Designing a minibinder against cytokinin riboside 5'-monophosphate phosphoribohydrolase

The target is cytokinin riboside 5'-monophosphate phosphoribohydrolase from Pseudomonadota.

Target sequence: MRENATPTAWLTVYCASRLGKHEAYAEATRRLATLMLERNIGLVYGGSRIGLMGLIADTLIEGGGSVHGIMPTHLLNAEVNHPGLTTFEEVADMTERKRRMLALGDACLALPGGLGTLEELFEVWSWRQLDLHRKPIGLLNTAGYYDGLIGFMQHTVDVGLTRSEAAAHCLNAVEPEQLLPQLLPQCF

Starting binder: MSESERKRRQKARYRRMLRRRLKFLLEFLEYLKKRKAQLKRELRENKGDSEESRERRRELRAGIRLSAELIEDVIDMIKWALRQLAQ

Structure prediction before any mutation:
């Protein structure tokens, strides 16, 4: 049985509070969590109990992993909070939530997700472009979910609105086993 | 520990997690249904013509719509968990 050892590193994960329609998203989320358990990587995430967010947190907790949730006090009712988290942080608003999620992780990963996930992703990507942090950023492109986004970002480079170096800050791979070692090589 | 034994333990852990999530999702669904019903009652009882009353009714209608959408999402999550447990 594993003791509550300090994680080797922390991964900030942005993802949906829904499951999506394709079984591949939930499966990739479970595989990511399993790999994180094997490598003693803790989770920093938005703190919700539902969707892919709840799934990754529950999978880690059930396996004895470390999970830190960050929630704005006034935006959630008590029924969506996750009572089994290793640690929990309440913050004043969404801006502070995003700041703390970035600050606490050693790398950032976006699972498949909608507007909230994309908003969080682009903020940390833009901040990386501005050199406000130097943390690795990755997209888990499960079943090609992010193909359109990757293609559009290349288009912005092609037309001269995004520098190629800035676009390259965000890594991607189809499988968690390919992506995570690039984000947290110290764990592998 | 053999690879076969490791796979069996991982499957058991996953199934325990799914059962705990299913319990939570069922309880959360009941909570959402009660909340939606409460909002509907409040909407029926709000009959004033003031701007404050009209604004409150708009808020109640929005809350009812959002509750209904979340109920559908939670039902999808319950169905998913049941399918996983049936495997």
């Amino acid at each position: 049985m594993r003791e509550n050892a300090t994680p080797t590193a922390w991964l900030t994960v942005y993802c949906a509070s829904r499951l999506g329609k394709h079984e591949a998203y939930a499966e990739a989320t479970r595989r990511l969590a399993t790999l994180m358990l094997e490598r003693n990587i803790g989770l920093v995430y938005g703190g919700s109990r539902i969707g892919l967010m709840g799934l990754i947190a529950d999978t880690l907790i059930e396996g004895g992993g470390s999970v830190h949730g960050i929630m704005p006090t006034h935006l959630l009712n008590a029924e969506v909070n996750h009572p089994g988290l290793t640690t929990f942080e309440e913050v004043a608003d969404m801006t502070e939530r995003k700041r703390r999620m970035l600050a606490l992780g050693d790398a950032c990963l976006a699972l498949p997700g909608g507007l909230g996930t994309l908003e969080e992703l682009f903020e940390v990507w833009s901040w990386r472009q501005l050199d406000l942090h130097r943390k690795p950023i990755g997209l888990l492109n499960t079943a090609g979910y992010y193909d359109g986004l990757i293609g559009f970002m290349q288009h912005t480079v092609d037309v001269g609105l995004t520098r190629s170096e800035a676009a390259a800050h965000c890594l991607n791979a189809v499988e968690p086993e390919q992506l995570l070692p690039q984000l947290l090589p110290q764990c592998f | 520990m053999s690879e076969s034994e490791r796979k069996r333990r991982q499957k058991a852990r996953y199934r325990r997690m799914l059962r705990r999530r299913l319990k939570f999702l069922l309880e959360f669904l009941e909570y959402l249904k009660k909340r939606k019903a409460q909002l509907k009652r409040e909407l029926r009882e709000n009959k004033g013509d003031s701007e404050e009353s009209r604004e409150r009714r708009r808020e109640l209608r929005a809350g009812i719509r959002l509750s209904a959408e979340l109920i559908e999402d939670v039902i999808d999550m319950i169905k998913w968990a049941l399918r996983q447990l049936a495997q």

All structures and binding effects here are computed predictions, not measurements.

Is the binder swap Arg21→Val likely to improve, impair or maintain binding? Result: it likely impairs it severely. Arg21, on the binder's first helix, forms a salt bridge with target Asp58, lies against Leu55 and hydrogen-bonds to the backbone of Arg49 and Gly54. Short, nonpolar valine can make none of those polar links, which may be why no reliable complex emerges.

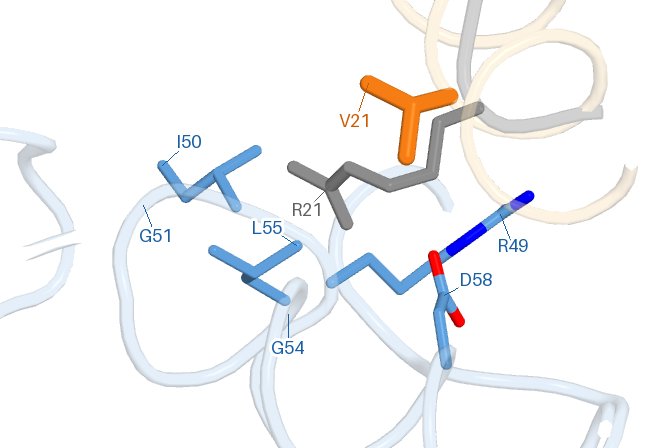
Arg21→Val overlaid on the earlier pose near target Arg49, Gly54, Leu55 and Asp58, with the old side chain gray, the new one orange and target residues blue. These views use one predicted model apiece and draw its polar contacts as dashes; some don't hold up in repeat predictions, and the text doesn't count them.

What happens to predicted binding with Tyr14→Trp? Result: it improves. On the first helix, tyrosine rests against only target Arg30, while tryptophan also reaches Leu55 and Thr59. The larger ring plausibly covers more of this helical surface. Nearby, binder Arg21 gains a hydrogen bond to the target's Gly51 backbone, though some packing elsewhere is lost. This becomes the running best.

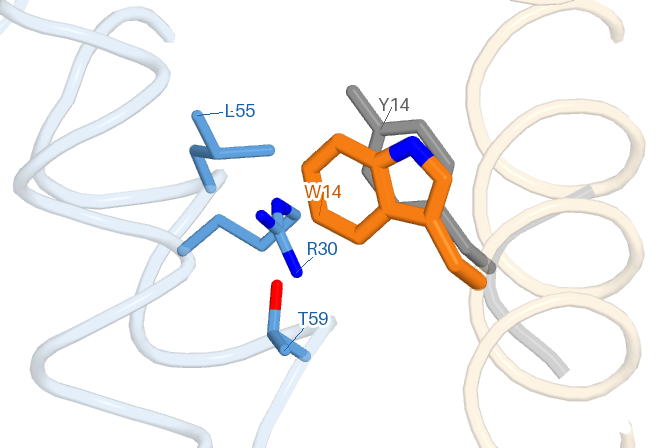
Tyr14→Trp with target Arg30, Leu55 and Thr59.

Up, down or flat: where does Met77→Ser send predicted binding? Result: flat. From the second helix, methionine nestles against target loop residues Arg18, Leu19, Ile50 and Gly51, whereas serine only grazes Leu19 and Gly51. Binder Phe28 and Tyr31 regain contacts, perhaps compensating, or the methionine may simply contribute little. The swap is not kept.

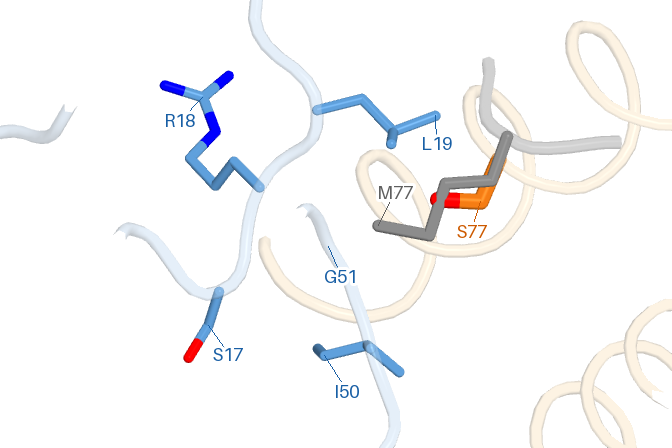
Met77→Ser with target Arg18, Leu19, Ile50 and Gly51.

Claim: Met17→Gln/Arg21→Ser/Leu70→Phe binds better than the running best. Agree or disagree? Result: disagree; it is predicted to bind far worse, with no dependable placement on the target. Binder Met17 normally lies across target Leu55, Asp58 and Glu62, while Leu70 only brushes Ile50. Losing Arg21 again is a reasonable suspect, but this candidate cannot separate the swaps.

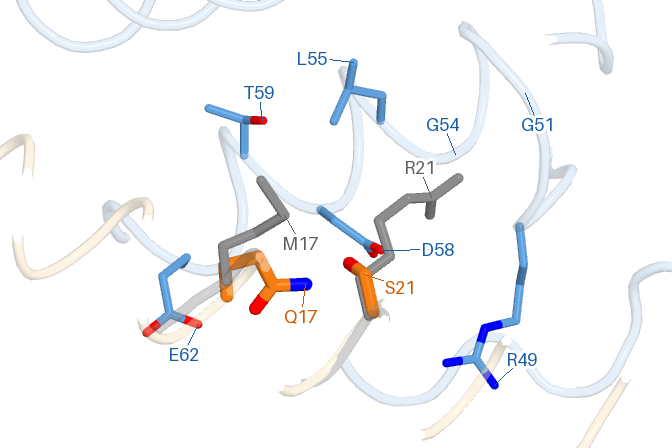
Arg21→Ser and Met17→Gln overlaid on the earlier pose near target Gly54, Leu55, Asp58 and Glu62.

Consider Arg13→Glu/Arg20→Phe/Arg83→Met. Does it raise, lower or preserve expected binding? Result: it lowers it sharply, leaving no credible complex. In the running best, Arg13 leans on target Glu62 and Gly63, Arg20 pairs with Glu62, and Arg83 pairs with Glu23. Removing these positive charges and adding a negative one near Glu62 probably spoils the charge match, though no single swap can be blamed.

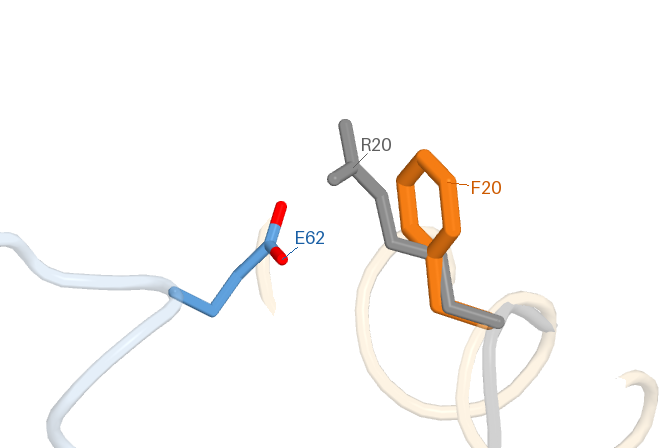
Arg20→Phe overlaid on the earlier pose beside target Glu62.

Is Arg16→Glu harmful or helpful? Result: harmful, according to the prediction. Arg16, on the first helix, forms a salt bridge with target Glu62, and the replacement glutamate hardly meets it. Trading attraction for repulsion is the likely cost, so Arg16 stays.

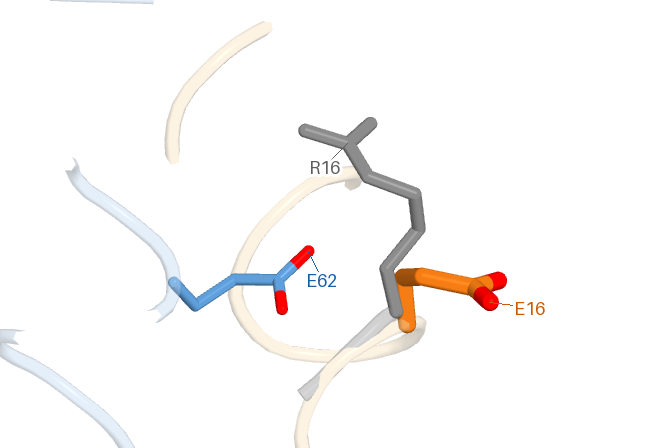
Arg16→Glu beside target Glu62.

Would you expect Asp76→Trp to improve, impair or maintain binding? Result: it likely maintains it. Asp76, on the second helix, has no lasting contact with the target. Tryptophan reaches target Leu19 and Lys21 and hydrogen-bonds to the Gly20 backbone, while binder Arg21 loses its bond to Gly51. The added contacts bring no net gain, and the swap is set aside.

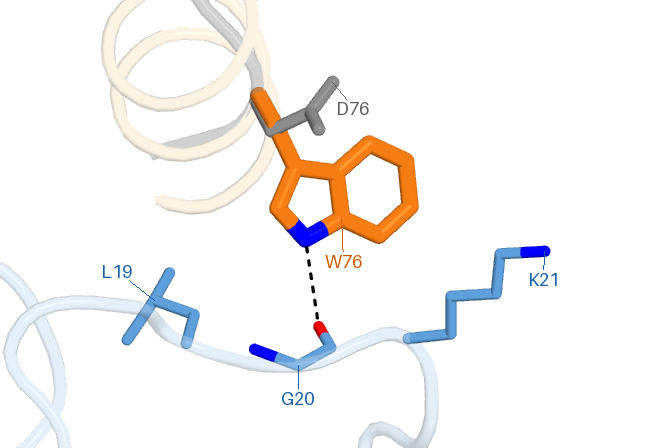
Asp76→Trp with target Leu19, Gly20 and Lys21.

What happens to modelled binding if we go with Asp73→Trp? Result: it gets much weaker, and the binder finds no convincing position. Asp73, also on the second helix, sits against target Arg18 and forms a salt bridge with it. Tryptophan removes the charge and adds bulk beside that loop, and either could be responsible.

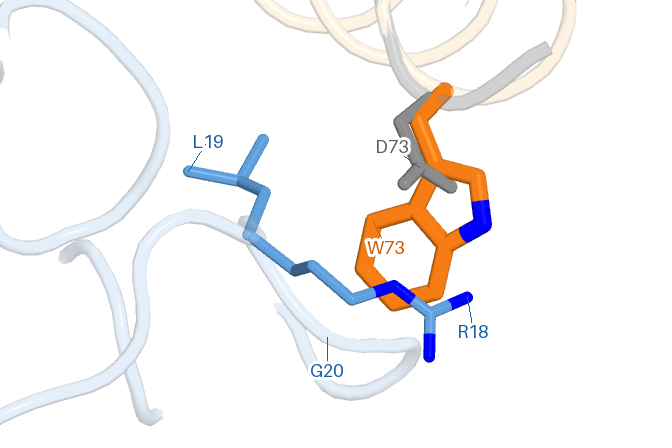
Asp73→Trp overlaid on the earlier pose near target Arg18, Leu19 and Gly20.

Up, down or flat: how does Met17→Lys affect predicted binding? Result: far down, with no trustworthy complex. Lysine might seem suited to target Asp58 and Glu62, but the methionine also covers Leu55. A charged tip may be poorly tolerated in that partly greasy space, already surrounded by binder arginines.

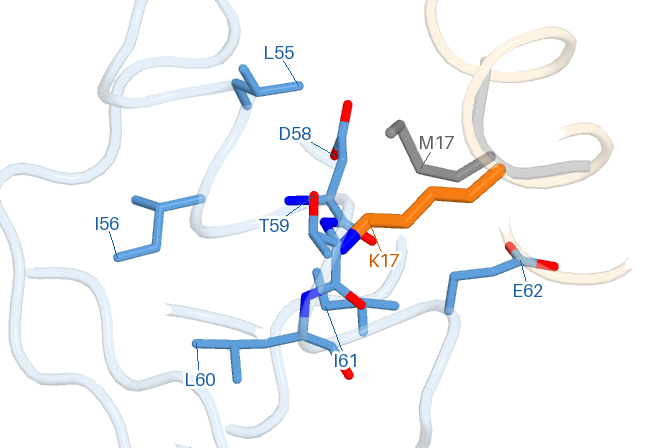
Met17→Lys overlaid on the earlier pose near target Leu55, Asp58, Thr59 and Glu62.

Claim: Arg13→Lys/Leu70→Ile/Gln84→Leu is a better binder than the running best. Agree or disagree? Result: disagree; predicted binding is far worse, and the placement becomes uncertain. Arg13 has the firmest contacts, against target Glu62 and Gly63, while Leu70 and Gln84 merely skim Ile50 and Glu23. Lysine keeps the charge but lacks arginine's flat guanidinium group. That could matter, but the contacts do not explain so large a drop.

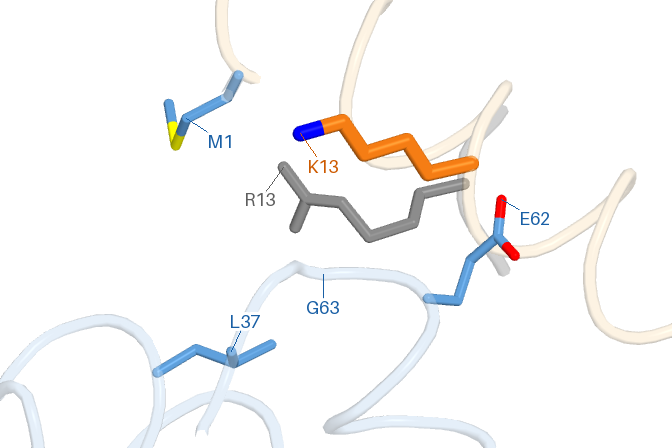
Arg13→Lys with target Leu37, Glu62 and Gly63.

Consider Lys11→Glu/Phe28→Tyr. Does it raise, lower or preserve binding? Result: it is predicted to raise it. On the first helix, Lys11 has no consistent partner, but glutamate forms a salt bridge with target Arg30. Tyr28 rests on target Ile50 as phenylalanine does. The new charge pair is the more visible explanation, although neither swap is tested alone. Both join the running best.

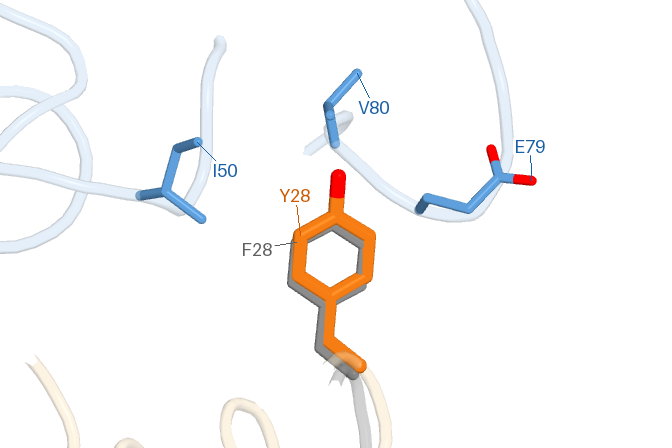
Phe28→Tyr with target Ile50, Glu79 and Val80.

Is Phe24→Tyr/Asp76→Glu harmful or helpful? Result: neither, the prediction suggests. Phe24, on the first helix, lies against target Arg49 and Ile50, and tyrosine keeps only the Arg49 contact. Glu76 stays clear of the target, like the aspartate before it. Neither swap is carried forward.

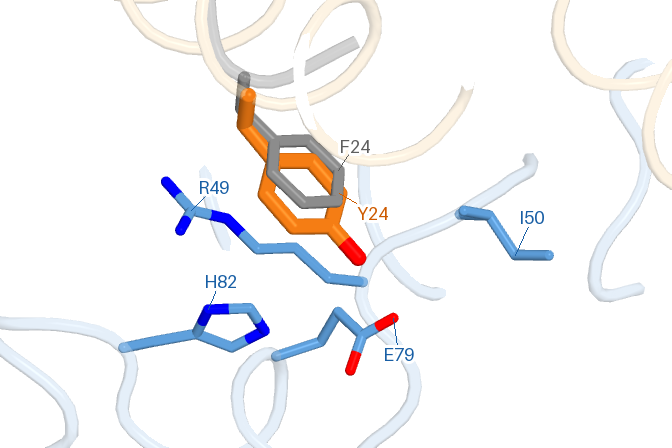
Phe24→Tyr with target Arg49, Ile50, Glu79 and His82.

Estimate whether Phe24→Tyr alone improves, impairs or maintains binding. Result: it likely maintains it. The ring again stays on target Arg49 and leaves Ile50. This suggests that the Ile50 contact is dispensable here and that the hydroxyl adds little. Phe24 remains.

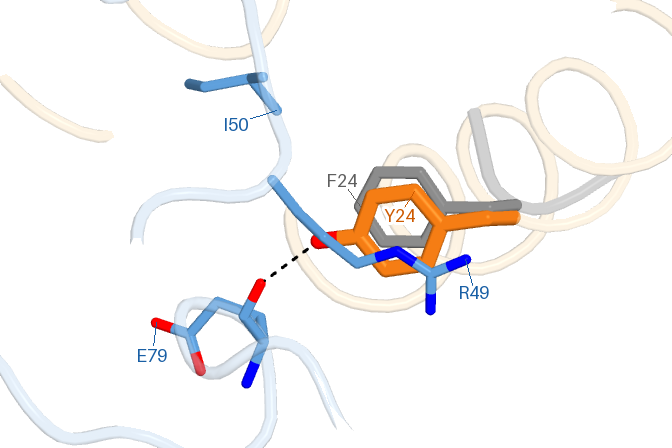
Phe24→Tyr with target Arg49, Ile50 and Glu79.

What happens to predicted binding with Met17→Phe? Result: it gets much weaker. Phenylalanine still touches target Leu55, Asp58 and Glu62, but its neighbors suffer: binder Glu11 loses its salt bridge to Arg30, Arg13 comes off Glu62, and Trp14 comes off Thr59. The rigid ring may nudge the helix out of place. Together with the lysine result, this suggests a need for something both nonpolar and slender.

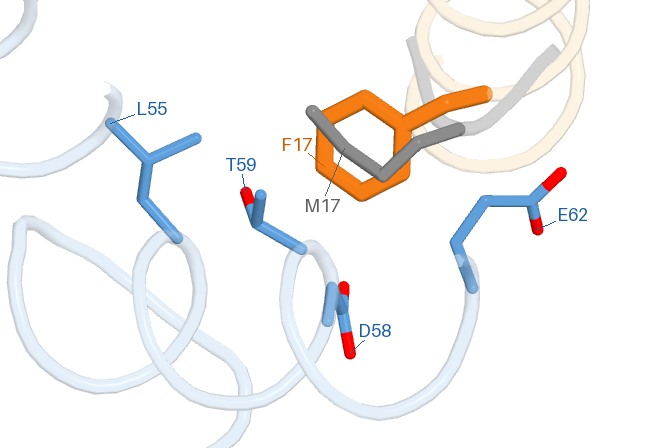
Met17→Phe with target Leu55, Asp58, Thr59 and Glu62.

Up, down or flat: what does Trp14→Gln do to expected binding? Result: steeply down, with no well-defined complex. Small, polar glutamine is unlikely to cover target Arg30, Leu55 and Thr59 as tryptophan does. Since tryptophan also beats tyrosine, a broad aromatic face seems to be what counts.

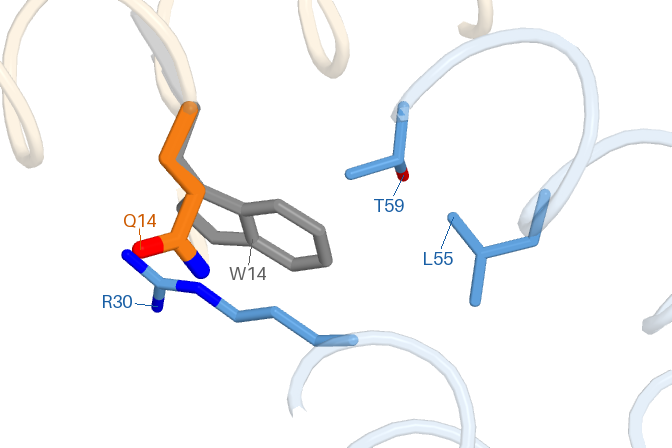
Trp14→Gln overlaid on the earlier pose near target Arg30, Leu55 and Thr59.

Claim: Gln10→Glu/Val74→Thr/Met77→Asp binds better than the running best. Agree or disagree? Result: agree, it is predicted to bind better. Gln10 only brushes target Arg30, Thr34 and Glu38, whereas glutamate forms a salt bridge with Arg30. Asp77 keeps methionine's contacts with target Leu19 and Ile50 and adds a hydrogen bond to the Gly51 backbone. Thr74 comes lightly into touch with Ile50, as binder Phe24 leaves it. The new polar links may explain the gain, but the credit cannot be divided. All three swaps are kept.

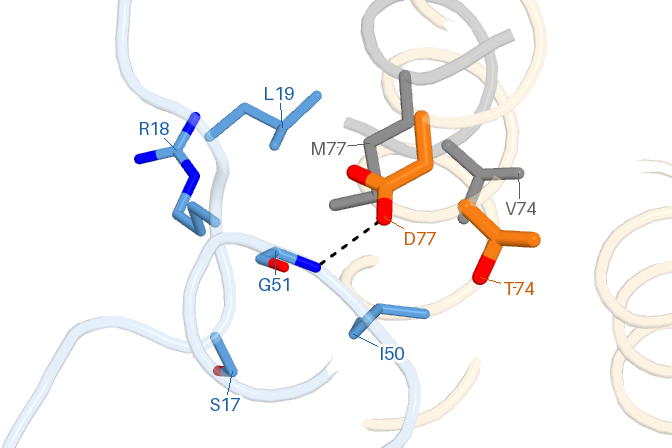
Met77→Asp and Val74→Thr with target Arg18, Leu19, Ile50 and Gly51.

That candidate is the best overall, and is predicted to bind far better than the start, with a confidently modelled interface. It carries Gln10→Glu/Lys11→Glu/Tyr14→Trp/Phe28→Tyr/Val74→Thr/Met77→Asp.

Final binder: MSESERKRREEARWRRMLRRRLKFLLEYLEYLKKRKAQLKRELRENKGDSEESRERRRELRAGIRLSAELIEDTIDDIKWALRQLAQ

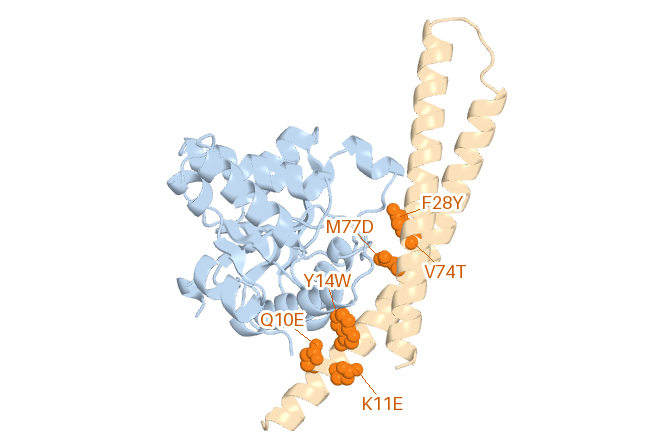
The final complex, with the target pale blue, the binder pale orange and side chains that differ from the start as orange spheres.

The predictions favor a first helix centered on a large aromatic at binder position 14, a slim, flexible methionine at 17 and an arginine at 21. These gather around target Leu55, with Arg21 also reaching Asp58 and the nearby backbone. Around them, charges should complement the target: arginines at 13, 16 and 20 face Glu62, and glutamates at 10 and 11 face Arg30. Of those flanking positions, only 16 is tested alone.

On the second helix, the predictions favor Asp73 against target Arg18. Binder Trp80 lies on Leu19, Ala26 and Leu55 in both the starting and final designs, but is never varied. Position 77 tolerates a small polar residue, and aspartate there can bond to the Gly51 backbone. Positions 24 and 76 accept the swaps tried without predicted benefit. The changes to avoid are shortening Arg21, replacing Trp14 with a small polar residue, putting charge or a rigid ring at 17, exchanging Asp73 for a bulky neutral side chain, and setting an acid opposite target Glu62.